# A minibinder against a bacterial limonene-1,2-epoxide hydrolase domain-containing protein

The starting design is a helical minibinder of 87 residues, set against a bacterial limonene-1,2-epoxide hydrolase domain-containing protein. Every complex described here is a computed model, and every outcome is a prediction rather than a measurement.

Target sequence: MTPLETVNAFIQALENRNVDAAVALVSDNCEYDNVPMGKVFGPEAISTMLKPMIEGCSEVAWPVHREAATGNYVFNERTDKFHMPFGWLEIPVTGVWEVIDGKITLWRDYFDMQTYLKQLPSA

Starting binder sequence: MKSEKLKKYLEKAKELKKEFESKPPEEQERLGPAVAVNNLALVLNGTDVEDLTEEDYKLIDKAKKDLNAAAEISIEIMENQIKRLES

Folding the sequences together gives this model.
């Protein structure tokens, strides 16, 4: 698979709410940099961060609006949508990815934390 | 069945908090927001909207304001809900 195909397969696995399938596409030392939230490394840590949101909601849709690939790097602009018990949570995200030998070695997501927090229920 | 689902989520929240607390202080400062978001996600995905009380919403607001406390607050919300469901 090309780097672009690898990233899109990762996203499709998440849209199927299958975190185990998604992390099978990451390298042993994959850096997951959720910029407002910090970094974790490797498939176990990435799975731990993803499962509460991805497998806990009833529907996941991450439409990719724009994408480009150059060498081992992939760039995408997407909206990460999660159907929570309270309704849809929608986060605009820009991602920078690196893929080496068919495995994702870098996943860096830029997004606004306040956009996420403002959509959570409040008193 | 609701309380069993929520107990599973609570156990995950406690495991995340314990792993986080085992890390060096510099990593704790860096990872705090991620742990907070994961624990809030466990609350939001583990509970039904109609089962949240006014007190729960105040705790959610408090967690959104102080992400360093959010992991503990999220555990409190889930423990309170389990207690209500099993009473």
């Amino acid at each position: 698979m090309t780097p672009l195909e690898t990233v899109n397969a990762f996203i499709q696995a998440l849209e199927n709410r299958n975190v185990d399938a998604a992390v099978a596409l990451v390298s042993d030392n994959c850096e997951y940099d959720n910029v407002p939230m910090g970094k974790v490394f490797g498939p176990e840590a990435i799975s731990t961060m993803l499962k509460p949101m991805i497998e806990g909601c009833s529907e996941v849709a991450w439409p990719v609006h724009r994408e480009a690939a150059t060498g081992n790097y992939v760039f995408n602009e997407r909206t990460d949508k999660f159907h929570m018990p309270f309704g849809w949570l929608e986060i605009p995200v820009t991602g920078v990815w690196e893929v080496i030998d068919g495995k994702i070695t870098l996943w860096r997501d830029y997004f606004d934390m306040q956009t996420y927090l403002k959509q959570l229920p409040s008193a | 069945m609701k309380s069993e689902k929520l107990k599973k989520y609570l156990e995950k929240a406690k495991e995340l908090k314990k792993e986080f607390e085992s890390k060096p202080p510099e990593e704790q400062e860096r990872l705090g927001p991620a742990v907070a978001v994961n624990n809030l996600a466990l609350v939001l995905n583990g509970t039904d909207v109609e089962d949240l009380t006014e007190e729960d919403y105040k705790l959610i607001d408090k967690a959104k304001k102080d992400l360093n406390a959010a992991a503990e607050i999220s555990i409190e919300i889930m423990e309170n809900q389990i207690k209500r469901l099993e009473s």

The binder's second helix supplies most of the interface. Its P33, A34 and V37 gather around target M37, while N38, A41 and L42 surround target P52. Binder N45 hydrogen-bonds to the backbone of that proline, and L44 lies against target F86, L120 and P121.

In the following loop, binder V49 meets target P85 and F86. The third helix lays Y57, D61 and K64 along the target's C-terminal stretch, from L117 to A123. This design is the first running best.

## Trial 1: N38Y

Binder N38, in the second helix, rests against target M49 and P52. With tyrosine in its place, predicted affinity falls, and the swap is dropped. The variant has no reliably modeled placement, but a plausible reason is that the ring is too large for this spot.

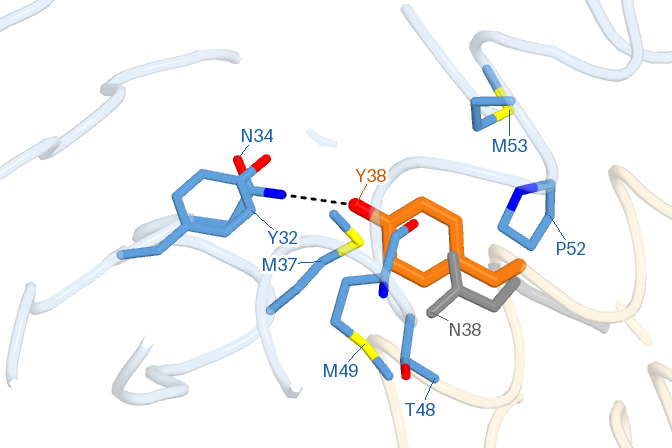
N38Y, with the old side chain in gray, the new one in orange and target residues, including M49, P52 and M53, in blue. In every panel, a dashed line is a polar contact in that particular model; a bond that most other predictions lack is treated as absent in the text.

## Trial 2: A34Y/T47L

Binder A34 sits against target M37 and M49, while loop residue T47 only grazes target P85. The pair is predicted to be very damaging and is discarded. No dependable binding geometry emerges. A tyrosine may crowd the methionines where a methyl group fitted, though the swaps cannot be judged separately.

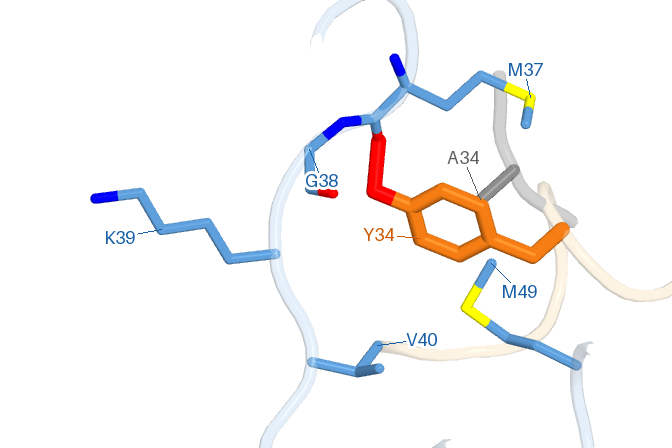
A34Y beside target M37, G38, K39, V40 and M49.

## Trial 3: L42E

Glutamate replaces binder L42, a second-helix residue that leans on target P52. Predicted affinity falls sharply, so leucine stays. The variant's placement is uncertain, but the likely cost is a charge against the nonpolar proline ring, which offers nothing to compensate for lost hydration.

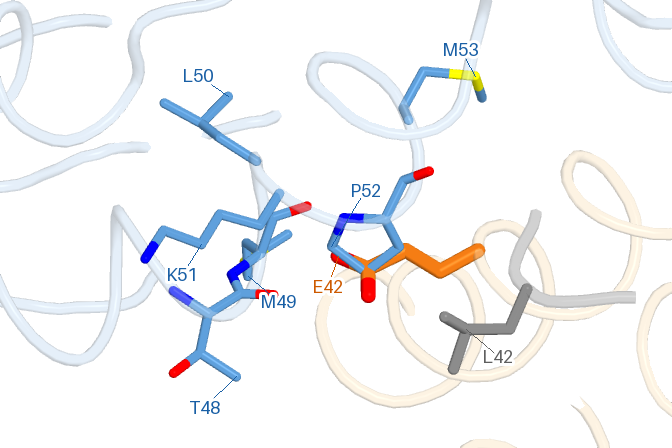
L42E, laid onto the earlier design's pose, near target residues T48 through M53.

## Trial 4: R30Y/L44M/K64F

Binder R30 hydrogen-bonds to the backbone of target K39, and binder K64 to that of target L117 and L120. Binder L44 touches target F86, L120 and P121. The triple variant is a far poorer predicted binder and is set aside. Its contacts cannot be assigned with confidence. Phenylalanine cannot make lysine's side-chain hydrogen bonds, but any of the swaps could contribute.

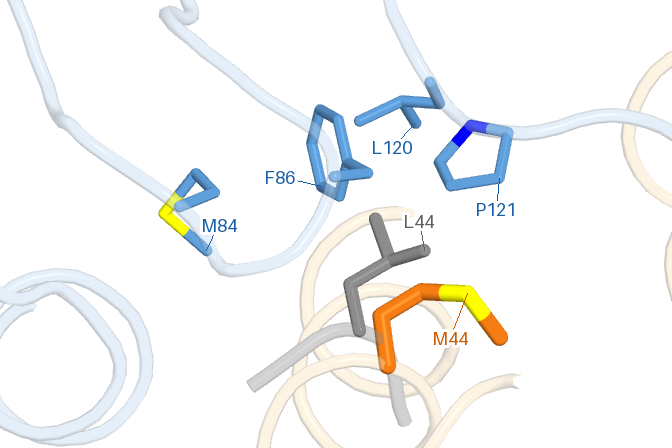
L44M among target M84, F86, L120 and P121.

## Trial 5: Y57L

Binder Y57, in the third helix, lies along target P121, S122 and A123. With leucine here, predicted affinity rises greatly, and the variant becomes the running best.

Leucine keeps the same partners. Binder L52 now reaches target P121 and binder K64 hydrogen-bonds to that proline's backbone, while binder V49 loses target P85. The smaller side chain may let the target's tail settle more closely against the binder.

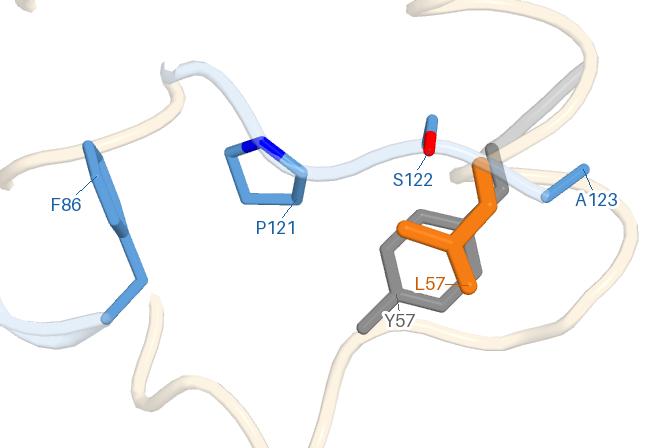
Y57L with target F86, P121, S122 and A123.

## Trial 6: D48E/I60V

Binder D48, in the loop, brushes target P85, and I60, in the third helix, brushes target P121. Together these conservative swaps are predicted to be harmful, and neither is kept. Both new residues remain marginal contacts, but binder L52 loses target P121. Looser packing around that proline may explain the decline.

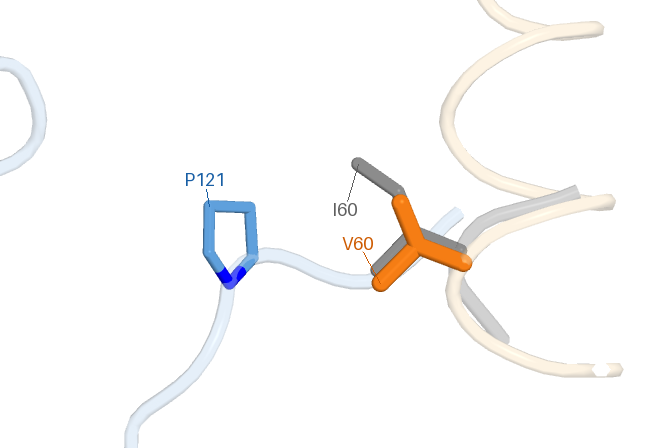
I60V next to target P121.

## Trial 7: N39G

Binder N39 belongs to the second helix but makes no lasting contact with the target. Glycine is predicted to be beneficial and joins the running best. It makes no lasting contact either, so the interface does not explain the gain, which comes despite glycine's usual tendency to weaken helices.

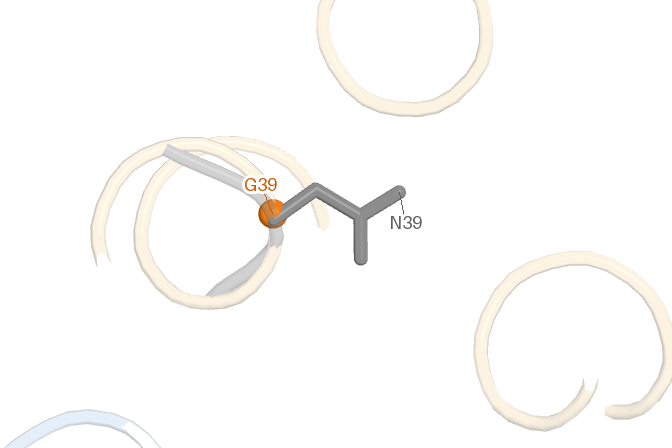
N39G, with no target residue close enough to be drawn.

## Trial 8: R30A/A41S/L44D

In the running best, binder R30 only skims target M37 and G38. Binder A41 touches target P52 and M53, and binder L44 touches target M84, F86, L120 and P121. Predicted affinity falls with the three swaps, which are dropped.

A30 and S41 keep their predecessors' partners, but D44 retains only target F86. New contacts from binder L40, I60 and K64 to the target's C-terminal stretch do not make up the loss. A short, charged residue in a hydrophobic cluster is the likeliest cause, although it is not tested alone.

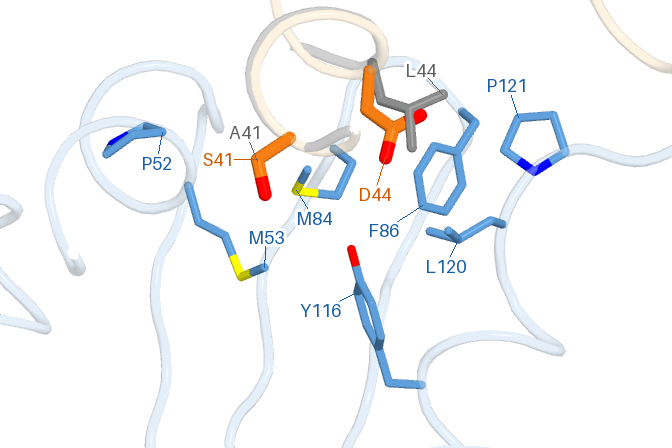
L44D and A41S with target P52, M53, M84, F86, L120 and P121.

## Trial 9: L40E/V49L

Binder L40 lightly touches target Y116 and L120, and binder V49 rests on target F86. The combination is predicted to be strongly deleterious and is not kept. E40 gains a hydrogen bond to target Y116 and L49 still meets F86, but binder L44 and L52 lose target L120 and P121, respectively. The new bond seems a poor exchange for that nonpolar packing.

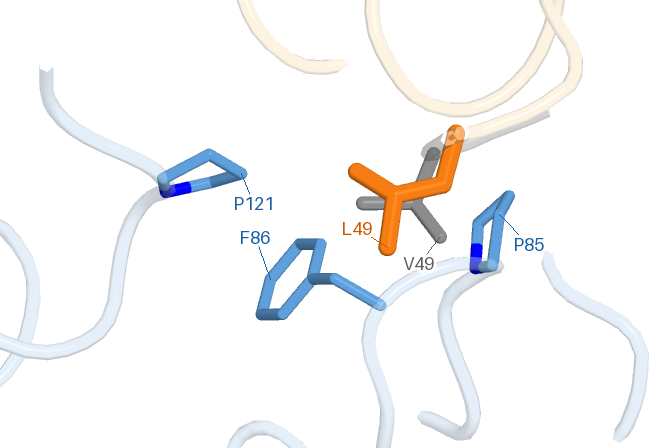
V49L beside target P85, F86 and P121.

## Trial 10: V49I/D61S

Binder V49 contacts target F86, while D61, in the third helix, touches target S122 and hydrogen-bonds to the backbone of A123. Swapping both gives a much poorer predicted binder, and the running best stands. The model yields no trustworthy arrangement. Serine may be too short to hold the target's tail, or isoleucine may fit the loop poorly.

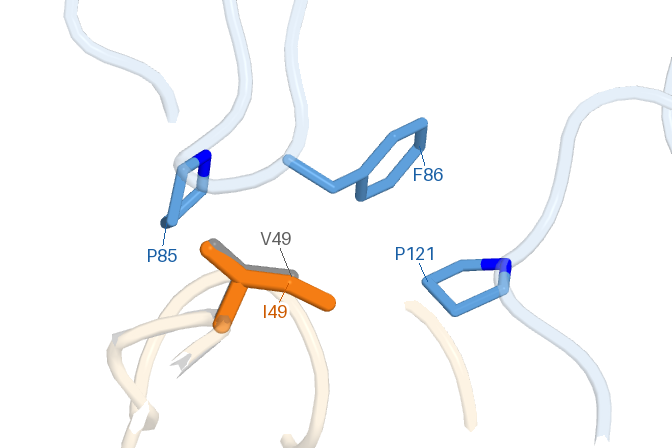
V49I near target P85, F86 and P121.

## Trial 11: G46A

Binder G46 ends the second helix and has no steady partner on the target. Adding a methyl group is predicted to be highly damaging, so glycine stays. There is no reliable complex to inspect. Glycines at helix ends often adopt backbone angles unfavorable to other residues, and this one may shape the turn into the loop.

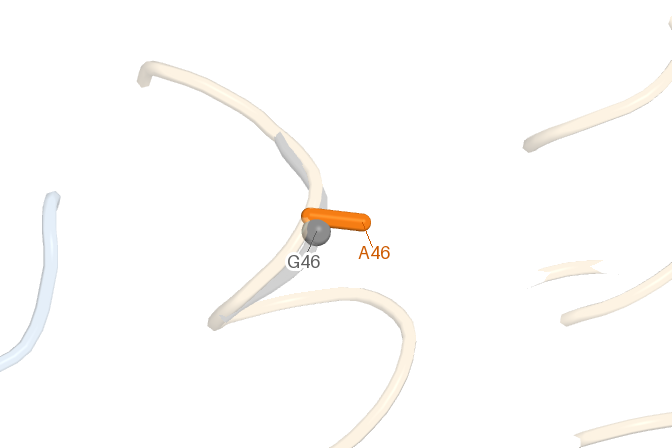
G46A, with no target residue within drawing range.

## Trial 12: R30P

Proline replaces binder R30, which grazes target M37 and G38 from early in the second helix. Predicted affinity falls steeply, and the swap is rejected. The binder's placement becomes uncertain, whereas it held with alanine here in trial 8. This suggests that proline's distortion of the helix matters more than the loss of arginine.

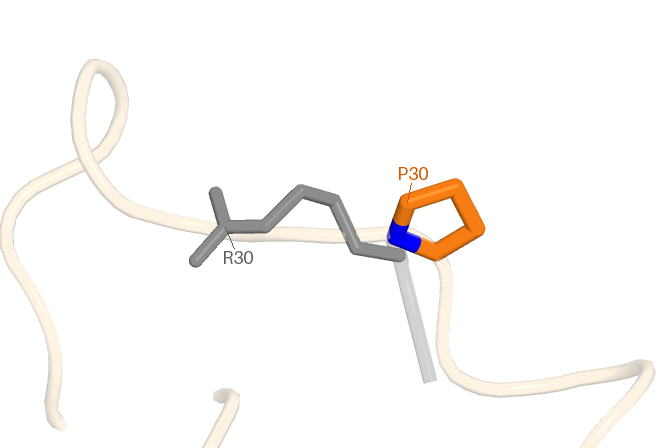
R30P, shown without target residues because none is near enough.

## Trial 13: V49P

Binder V49, the loop residue against target F86, becomes proline. The swap is predicted to be neutral, and the running best is unchanged. P49 touches both target P85 and F86, and binder K64 adds a contact with target L117. The loop apparently accommodates the ring, although the added contacts bring no clear benefit.

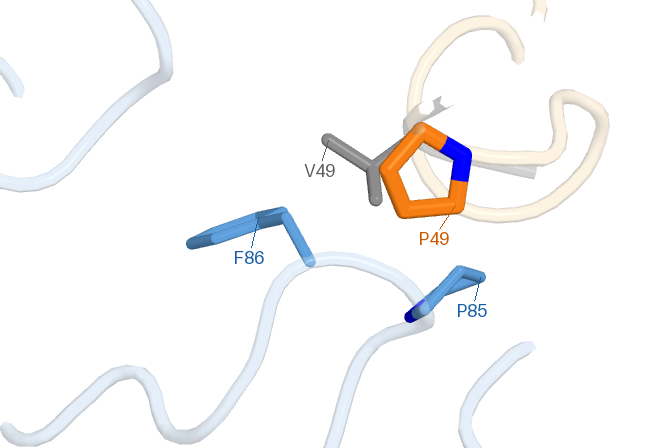
V49P against target P85 and F86.

## Trial 14: G32I/V49P

The swap of binder V49, beside target F86, is now paired with one at G32, a second-helix position with no persistent target contact. The pair is predicted to be advantageous, and both swaps are carried forward.

Binder P49 and K64 make the same gains as before, and binder N45 adds a hydrogen bond to the backbone of target M53. I32 stays off the interface. Since V49P alone is neutral, the gain appears to need G32I, perhaps because replacing glycine steadies the helix.

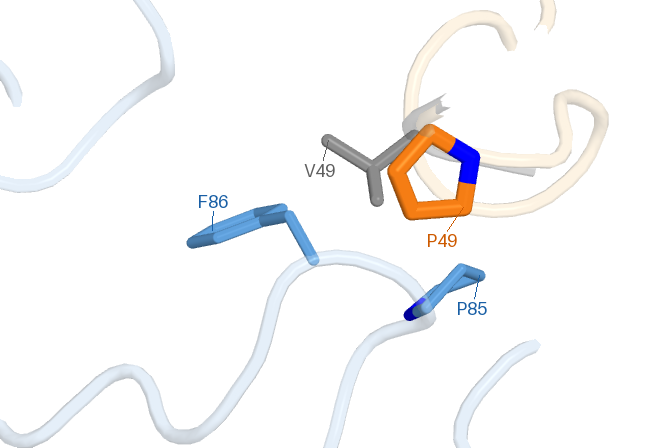
V49P in the double variant, with target P85 and F86.

## Trial 15: E15K

Binder E15, in the first helix, has no regular contact with the target. Reversing its charge is predicted to be harmless but brings no gain, so the swap is not adopted. K15 also stays clear of the target, which probably explains the tolerance. Elsewhere, binder L31 picks up target G38.

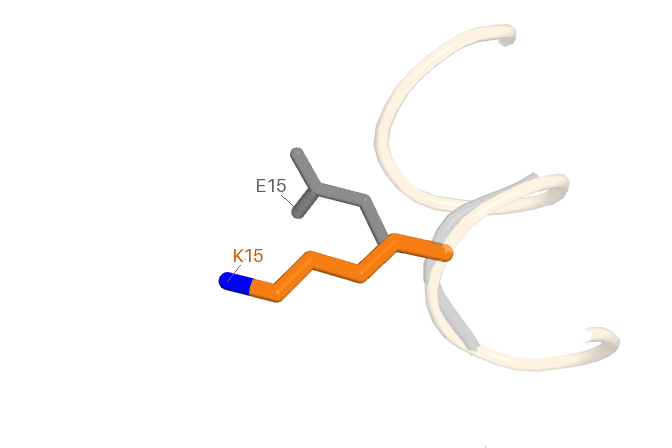
E15K, with no target residue near enough to show.

## Trial 16: E19D

Binder E19, another first-helix residue without a steady target partner, is shortened to aspartate. Predicted affinity is about the same, and the running best stands. The contacts do not change, as might be expected when a peripheral residue keeps its charge.

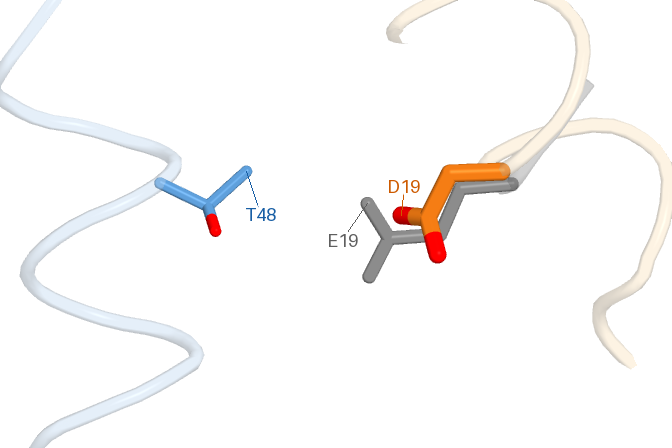
E19D with target T48.

## Trial 17: P24S/V35N/Q81N

Binder P24 lies in a loop, V35 in the second helix and Q81 in the fourth, and none consistently touches the target. The variant is a better predicted binder and becomes the running best. The new residues also remain off the interface, while binder L31 gains target G38 and binder K64 loses target L117. The effect is presumably indirect, and no single swap can be credited.

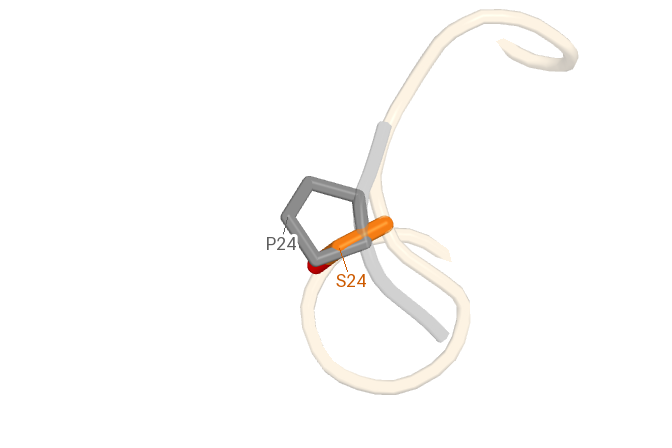
P24S, with no target residue close enough to appear.

## Trial 18: V37F/A41F

Binder V37 contacts target M37, M113 and Y116, and binder A41, a helical turn away, contacts target P52 and M53. Phenylalanine at both sites is predicted to be deleterious, and the smaller residues stay.

The rings reach further, F37 adding target M53 and I91, and F41 adding target C57, F82, M84, L89 and Y116. Binder Y9 and L40 gain contacts too. However, binder A34 loses target M49, and target P52 loses both its contact with binder N38 and its hydrogen bond from binder N45. The added bulk may lever the helix from its seat.

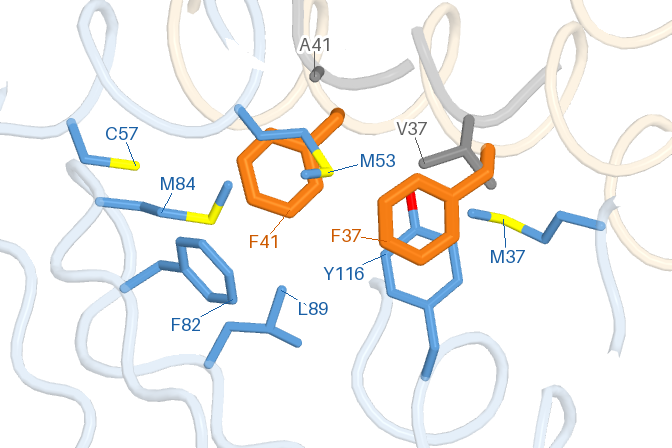
A41F and V37F among target M37, M53, C57, F82, M84, L89 and Y116.

## Trial 19: N45F

Binder N45 hydrogen-bonds to the backbone of target P52 and M53 and touches G56. With phenylalanine, predicted affinity falls, and the swap is dropped. The ring meets target M53, G56, C57, M84 and P85 but cannot make those bonds. Binder N38 and A41 also lose target P52, and A41 loses target M53. The amide probably holds the helix in register in a way that extra nonpolar surface cannot.

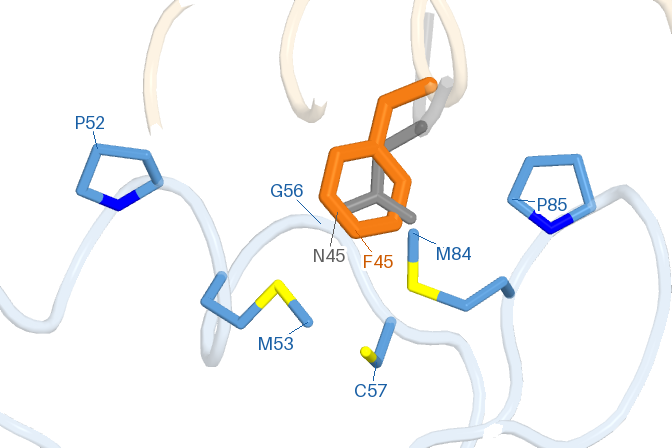
N45F with target P52, M53, G56, C57, M84 and P85.

## The resulting design: P24S/G32I/V35N/N39G/V49P/Y57L/Q81N

The overall best is the design from trial 17. It is a far better predicted binder than the start, and its interface is modeled with confidence.

Final binder sequence: MKSEKLKKYLEKAKELKKEFESKSPEEQERLIPANAVNGLALVLNGTDPEDLTEEDLKLIDKAKKDLNAAAEISIEIMENNIKRLES

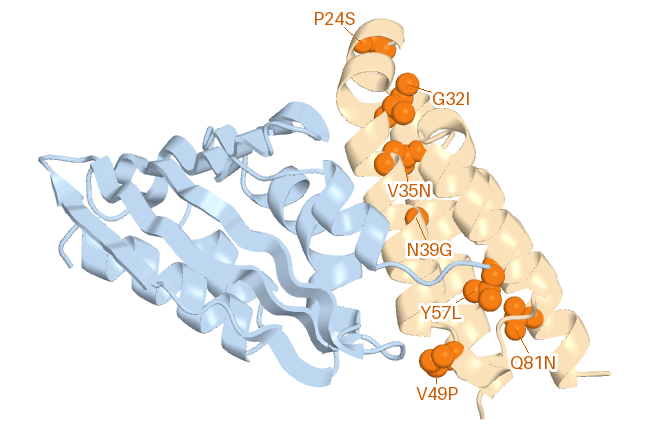
The whole final complex, with the target in pale blue, the binder in pale orange and the side chains that differ from the start as orange spheres.

## What this target wants from a binder

The predictions favor a helix that presents compact side chains to target M37, M49, P52 and M53. Binder P33, A34, V37, N38 and A41 form this face, with nonpolar L42 beside target P52 and the amide of N45 bonded to the target backbone. Variants with aromatic residues at binder positions 34, 37, 38, 41 or 45 all fare worse, even when they add contacts, though only 38 and 45 are tested alone.

Around target F86, L120 and P121, the models favor leucine at binder positions 44 and 57, and accept valine or proline at 49. Polar D61 and K64 of the binder hydrogen-bond to the backbone of the target's tail. Acidic swaps facing the nonpolar surface are disfavored, clearly at binder position 42 and more tentatively at 40 and 44.

Finally, the predictions favor keeping binder G46 and avoiding proline at position 30. Several predicted gains involve residues that make no steady target contact, so the scaffold behind the interface is also worth varying.